Redesigning a minibinder against a thioredoxin family protein

The binder covers a patch of a thioredoxin family protein from Methyloversatilis discipulorum where a short strand runs through a loop into a helix. The middle of this surface is largely nonpolar, with exposed backbone available for hydrogen bonds, and charged side chains lie around its rim. All structures and effects on binding described here come from computation, not from experiment.

Target sequence: MSLTVLCLCAEWCGTCRDFQTSFDEVSARRAADNCRWVDIEVHDELLARLDIEIESLPTLIILDDDGEVRFAGPIAPFLDVAMRLCRTADEGVLLADPDDVLVSRAPALVSALTDG

Starting binder, 75 residues: MPPGLSEEERARRLFRFALSLFEPPPDADPSDRRFFRSSRYSAQLASPDATAEELRERADWLINAYLAHRRRRAQ

Here is the predicted structure of the unmutated complex.
Amino acid sequence: MSLTVLCLCAEWCGTCRDFQTSFDEVSARRAADNCRWVDIEVHDELLARLDIEIESLPTLIILDDDGEVRFAGPIAPFLDVAMRLCRTADEGVLLADPDDVLVSRAPALVSALTDG
Amino acid sequence: MPPGLSEEERARRLFRFALSLFEPPPDADPSDRRFFRSSRYSAQLASPDATAEELRERADWLINAYLAHRRRRAQ
């Protein structure tokens, strides 16, 4: 199974700057997956169009290869946390609230990022 | 109780305290529920294997995230 893993962050966020090395390592260890660092300022118009508000950074979004959201939300910004979230998604665990706009909009966000 | 808890036990107690802050209110909307659930869940993923230093870092992150959330809602 191949995951799509988005890490939503901003350059003005110190926690994000510290976490970026960890996310690069996630991407290196999960080379078969599509791991994307998503700057919310660069993509502010897209996020607004999709009615996506990000309340805390970093925010991680994980989709499976069927486009189902396995996780979406703020994370503790540590390498082992991100790696275990990806492993949990591999195991088929769903930690996404279907009432959450971020969950319902994530597939459209991924499609837009892939087309662009 | 012995005069000094181990560094590991103190870190676990701090971490449990930090986790306790992340109970969503009964009327939380989906975005608030996401904030509380995701932050708490992700912090716990490595807690059985975490060193004392790692537990303190996670507890600090949780506490700071909680306080930042409180400030956002107060505005």

The binder's second helix lies across the target's F71 to A76 stretch and reaches the target helix at R84 and L85. Its third helix covers target P77 and F78. Each variant is built on the template, the best design so far, and is compared with it. Changes always refer to binder residues.

The first variant, F35Y/S39A in the second helix, is predicted to be harmful. The aromatic ring at 35, now bearing a hydroxyl, trades target E55 for P74 while staying against S56. Alanine at 39 also settles on P74 and forms a backbone hydrogen bond with it. Binder R33, however, loses its salt bridge to target D97, and such nearby losses may outweigh the gains.

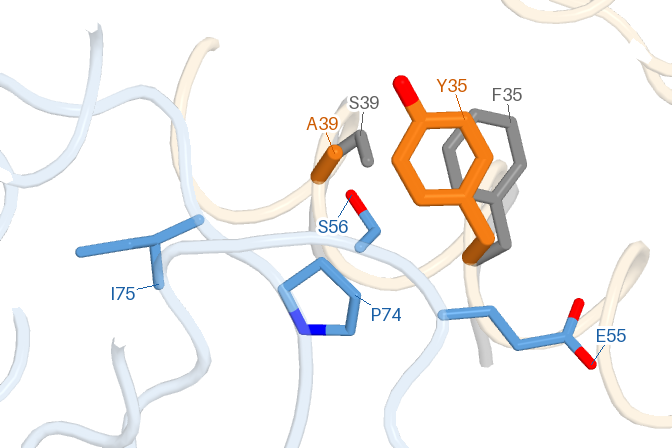
F35Y/S39A beside target E55, S56, P74 and I75, with old side chains in gray, new ones in orange and target residues in blue. Dashes in these pictures mark polar contacts in a single prediction; the text follows the consensus of the predictions, so the two can differ.

With R34D/W61Y, the modelled interface deteriorates sharply. In the template, binder R34 pairs with target D100, and binder W61 covers target I75, A76 and P77. The variant cannot be placed reliably, so any explanation rests on the old contacts: aspartate would face a like charge, and tyrosine would offer the loop less surface than tryptophan.

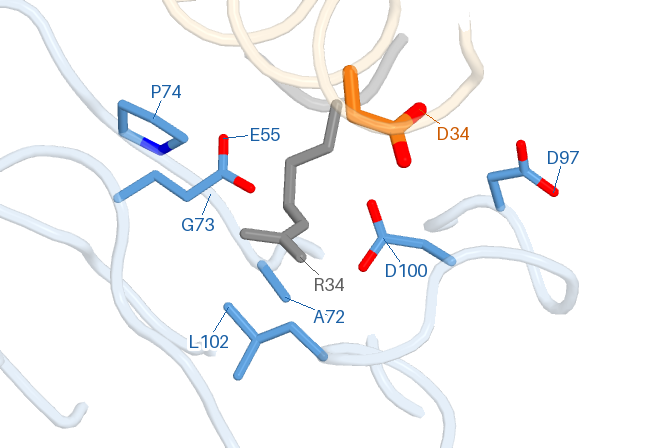
R34D with target G73, P74, D97, D100 and L102.

F35Y/L45Y is predicted to be very harmful, and again no dependable binding arrangement emerges. Binder L45 normally rests against target R84 and L85, where a longer, rigid tyrosine may not fit. F35Y has now appeared in two unfavorable pairs, but its own share is unknown.

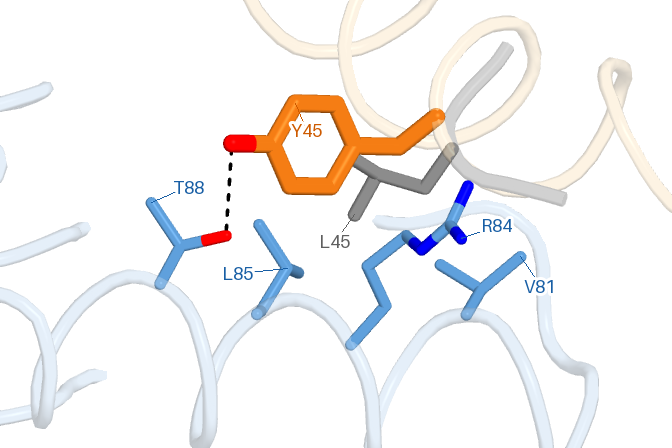
L45Y against target V81, R84, L85 and T88.

S31A/S39V, both in the second helix, improves the modelled interface. Where serine 39 only grazed target P74, valine lies against P74, I75 and A76, and binder S38 gains a hydrogen bond to the P74 backbone. Position 31 just brushes target E55 either way, so filling a nonpolar gap with valine is the likelier cause. The bridge from binder R33 to target D97 disappears here too, suggesting that it is dispensable. Both changes enter the template.

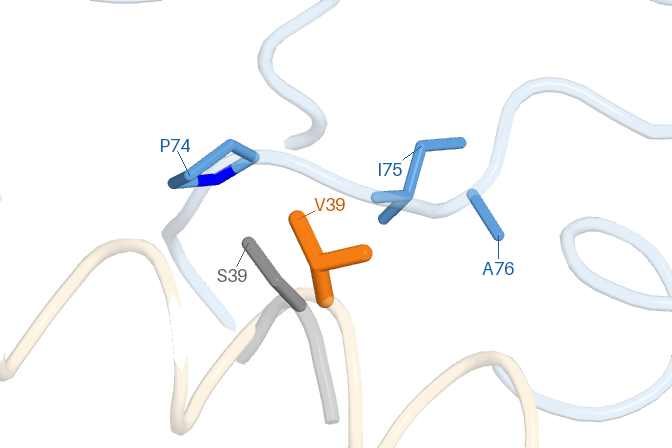
S39V next to target P74, I75 and A76.

Under A46V/E57D, the modelled interface deteriorates badly. Binder A46 sits against target V81 and R84, while E57, in the third helix, hardly reaches target F78. A branched valine may crowd the closely apposed helices, although there is no trustworthy model of the variant complex to confirm this.

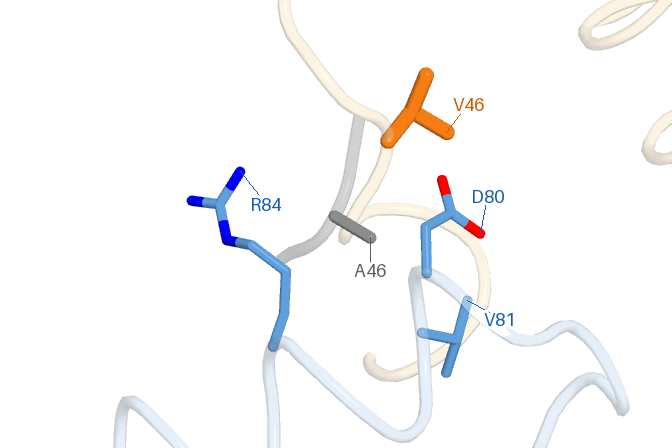
A46V facing target D80, V81 and R84.

The pair S47A/A50S is predicted to be helpful. In the loop after the binder's second helix, the new serine 50 hydrogen bonds to target D80, which alanine scarcely met. Binder L45 also reaches target T88, and binder R58 reaches target A76. Position 47 has no lasting contact, though alanine may steady the helix. The new hydrogen bond is a plausible source of the gain, and both changes are carried forward.

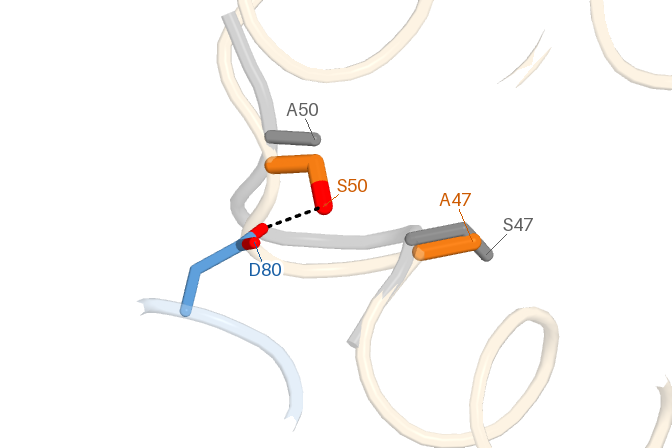
S47A/A50S shown with target D80.

Y41F/R58K leaves the modelled interface essentially unchanged. Phenylalanine 41 stays on target F71 and adds L94, so the tyrosine hydroxyl seems unnecessary. In the third helix, lysine 58 gives up target A76 but retains the packing on F78 and V81 and the salt bridge to D80. The changes are not adopted.

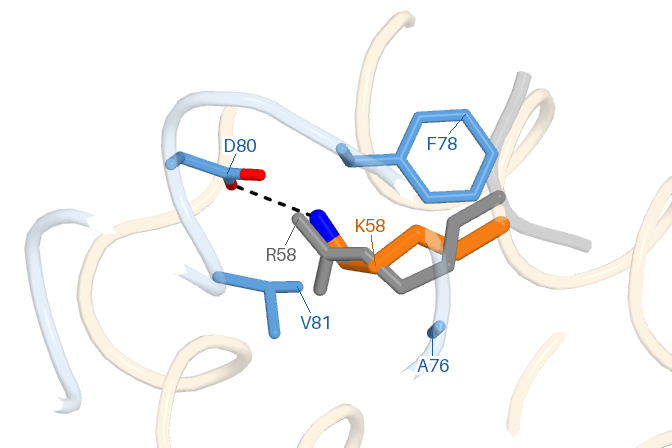
R58K among target A76, F78, D80 and V81.

A31S/V39S, which restores two starting serines, is predicted to be strongly harmful. Serine 39 makes a backbone hydrogen bond with target P74 but loses valine's packing across P74, I75 and A76. Farther along, binder L45 leaves target T88, and binder D49 loses its bridge to target R87. Since position 31 remains peripheral, this supports the idea that valine helps seat the whole helix.

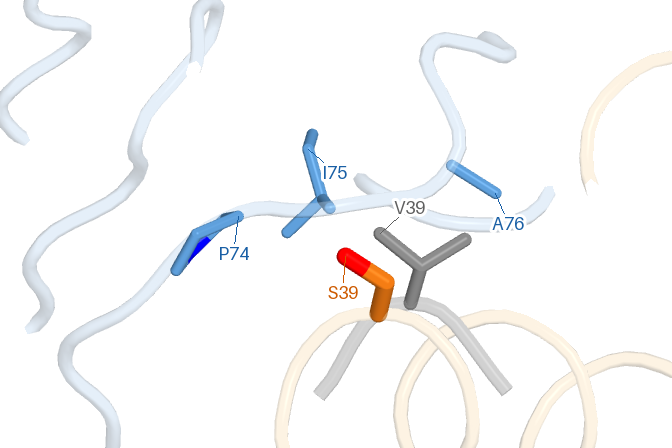
V39S alongside target P74, I75 and A76.

In the third helix, E54Q/E57L is predicted to be harmless, with no real gain. Glutamine 54 keeps contact with target D80 while removing a close pairing of negative charges. Leucine 57, however, only skims target F78, on which the glutamate rested, and binder R58 slips off target A76. These effects may cancel, or each may be small. The template stays as it is.

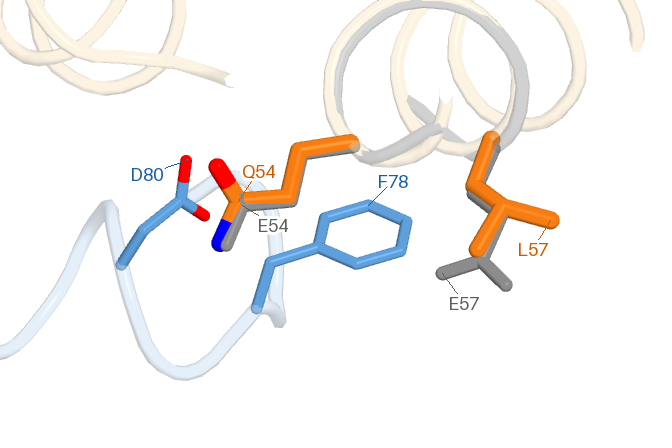
E54Q/E57L near target F78 and D80.

The modelled interface deteriorates greatly with A46Y/E54N, and the binder finds no reliable placement. In the template, binder A46 is enclosed by target D80, V81 and R84, leaving little apparent room for a ring. Shortening the side chain at 54, beside target D80, could also matter, but the result echoes the variant with valine at 46.

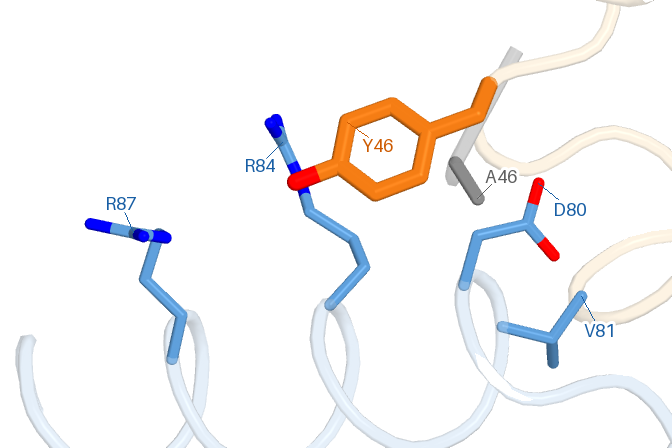
A46Y amid target D80, V81, R84 and R87.

Y41S/D49G, in the second helix, is predicted to be highly harmful. Serine 41 no longer reaches target F71, and glycine 49 forfeits the salt bridges to target R84 and R87. Glycine may also loosen the end of the helix. Aromatic packing and charge pairing vanish together, so their costs cannot be separated.

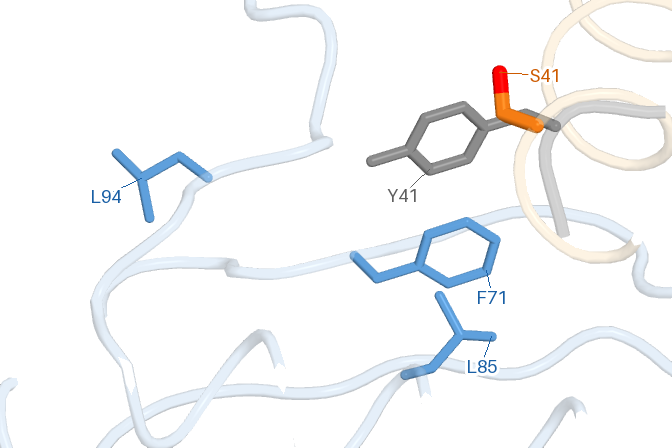
Y41S with target F71, L85 and L94.

With D49E/R58H, the modelled interface improves. Glutamate 49 maintains the bridges to target R84 and R87. Histidine 58 stays on target F78, lets go of A76 and V81, and replaces the salt bridge to D80 with a hydrogen bond. The contacts alone do not explain the gain, though glutamate's extra reach may allow better geometry with the arginines. This variant becomes the template.

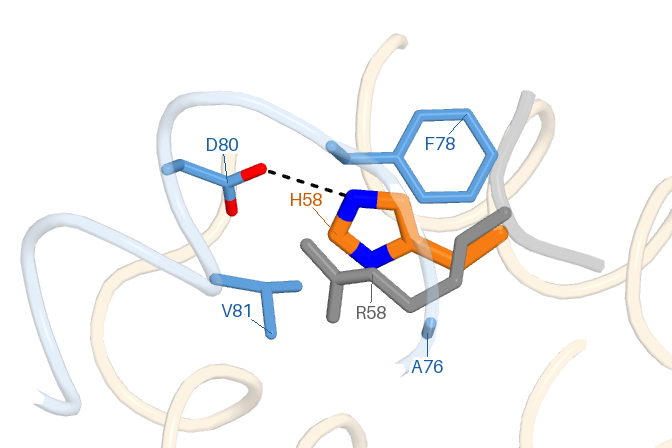
R58H beside target A76, F78, D80 and V81.

V39I/E49D is predicted to be harmful. Isoleucine 39 touches the same target residues as valine, but binder F35 comes away from target P74, perhaps displaced by the added bulk. The shorter aspartate 49 holds target R84 and loses R87. Aspartate did reach R87 in an earlier template, so its reach seems to depend on its surroundings.

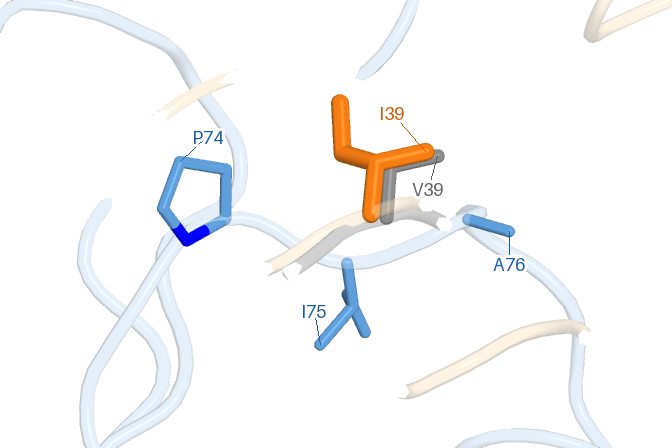
V39I against target P74, I75 and A76.

On making L5P/S38V, the modelled interface deteriorates steeply. Position 5 lies in a binder loop with no stable target contact. Valine 38 adds packing on target F71 and L95, but lacks the hydroxyl of serine, and the hydrogen bond to the P74 backbone goes. Binder S42 also loses its bond to target A76, and binder V39 leaves target I75 and A76. The extra nonpolar contact seems a poor exchange for a close fit to the loop.

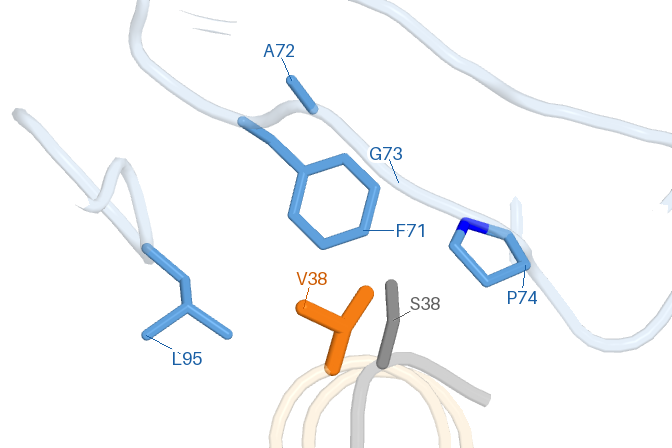
S38V with target F71, G73, P74 and L95.

For V39L/E49F, the predicted effect is harmful. Leucine 39 keeps target P74 and I75 but misses A76, and binder S42 loses its hydrogen bond to that residue's backbone. Phenylalanine 49 can lean on target R84 but cannot form salt bridges. Either a poorer shape at 39 or the missing charge at 49 could be responsible.

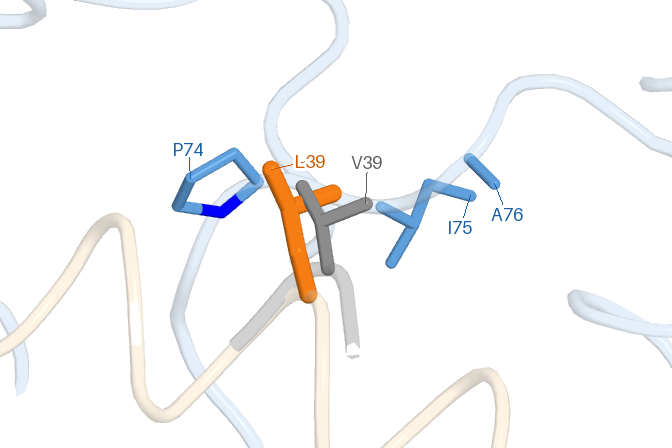
V39L next to target P74, I75 and A76.

S20E/S42Q makes the modelled interface deteriorate severely. Position 20, in the first helix, stays out of steady contact. Glutamine 42 looks productive in isolation, bonding to the backbone of target P74 and A76 and extending beyond I75 to V81 and L85. Yet binder F35, S38 and V39 lose their packing on target S56, G73 and P74, respectively. The longer side chain may prop the helix away from the surface.

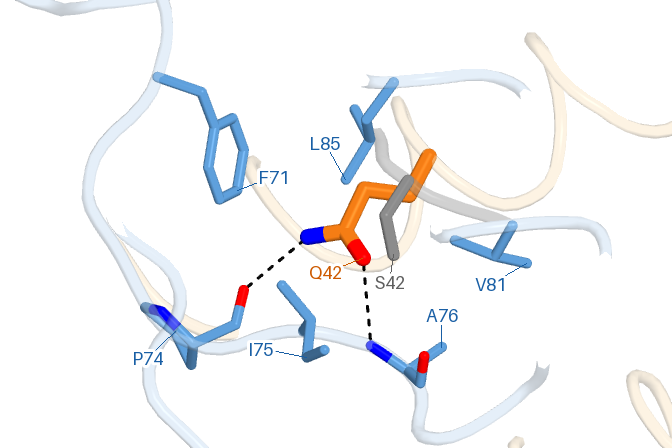
S42Q among target P74, I75, A76, V81 and L85.

S42Q/N64R is likewise predicted to be very harmful. Position 64, in the third helix, engages the target neither before nor after. Glutamine 42 again gathers contacts while binder S38 and V39 lose some of theirs. Similar outcomes with different companion changes point toward glutamine as the cause, and show why a residue should be judged together with its neighbors.

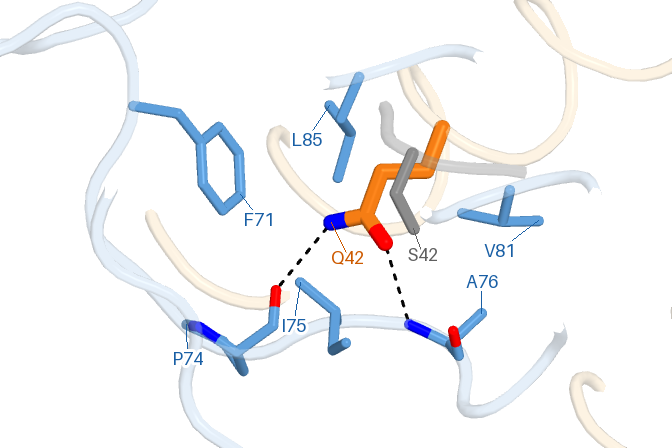
S42Q facing target F71, P74, I75, A76, V81 and L85.

With F22A/S38V, the modelled interface deteriorates. Binder loop position 22 has no persistent target contact, though removing its ring could affect the binder's own fold. Valine 38 once more reaches target F71 and L95, while the hydrogen bonds from binder positions 38 and 42 to the target backbone disappear. The repeated pattern suggests that serine suits this tight site better.

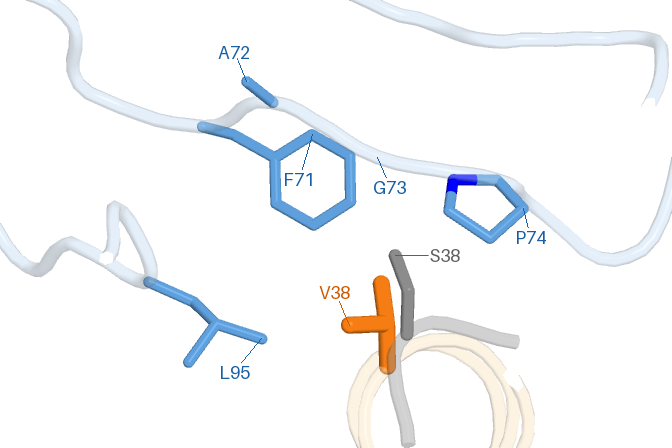
S38V near target F71, A72, G73, P74 and L95.

The best design overall is the template produced by D49E/R58H. Relative to the start it carries S31A/S39V/S47A/D49E/A50S/R58H, and its modelled interface is greatly improved and confidently predicted.

Final binder sequence: MPPGLSEEERARRLFRFALSLFEPPPDADPADRRFFRSVRYSAQLAAPESTAEELREHADWLINAYLAHRRRRAQ

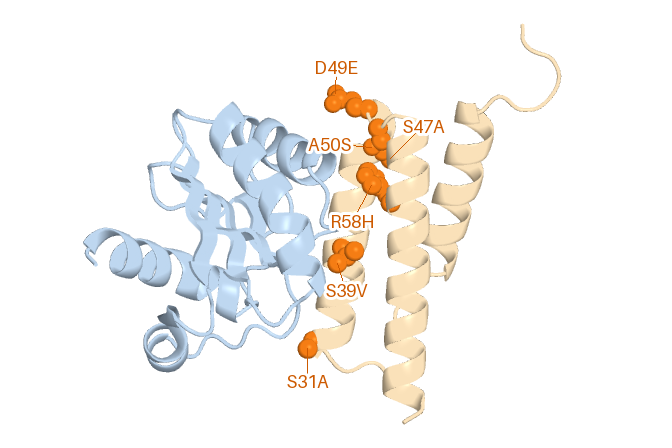
The whole final complex, with the target in pale blue, the binder in pale orange and side chains that differ from the start as orange spheres.

The predictions favor a binder helix that lies close against the target's G73 to A76 stretch. Serines at binder positions 38 and 42 hydrogen bond to the exposed backbone, and valine at 39 supplies compact nonpolar packing. Around this center, the favored design places F35 on target S56 and P74, an aromatic ring at 41 on target F71, L45 and a small A46 against the target helix, and W61 over target A76 to F78.

At the rim, the predictions favor an acidic residue at binder position 49, preferably glutamate, for target R84 and R87, and hydrogen bonding partners for target D80, such as binder S50 and H58. Binder positions 54 and 57 appear to allow some variation. Because the changes come in pairs, individual preferences remain inferences. With that caution, the predictions argue against serine or residues larger than valine at 39, against stripping the ring from 41 and the charge from 49, and against added bulk at 38, 42, 45 or 46, even where a larger side chain makes more contacts of its own.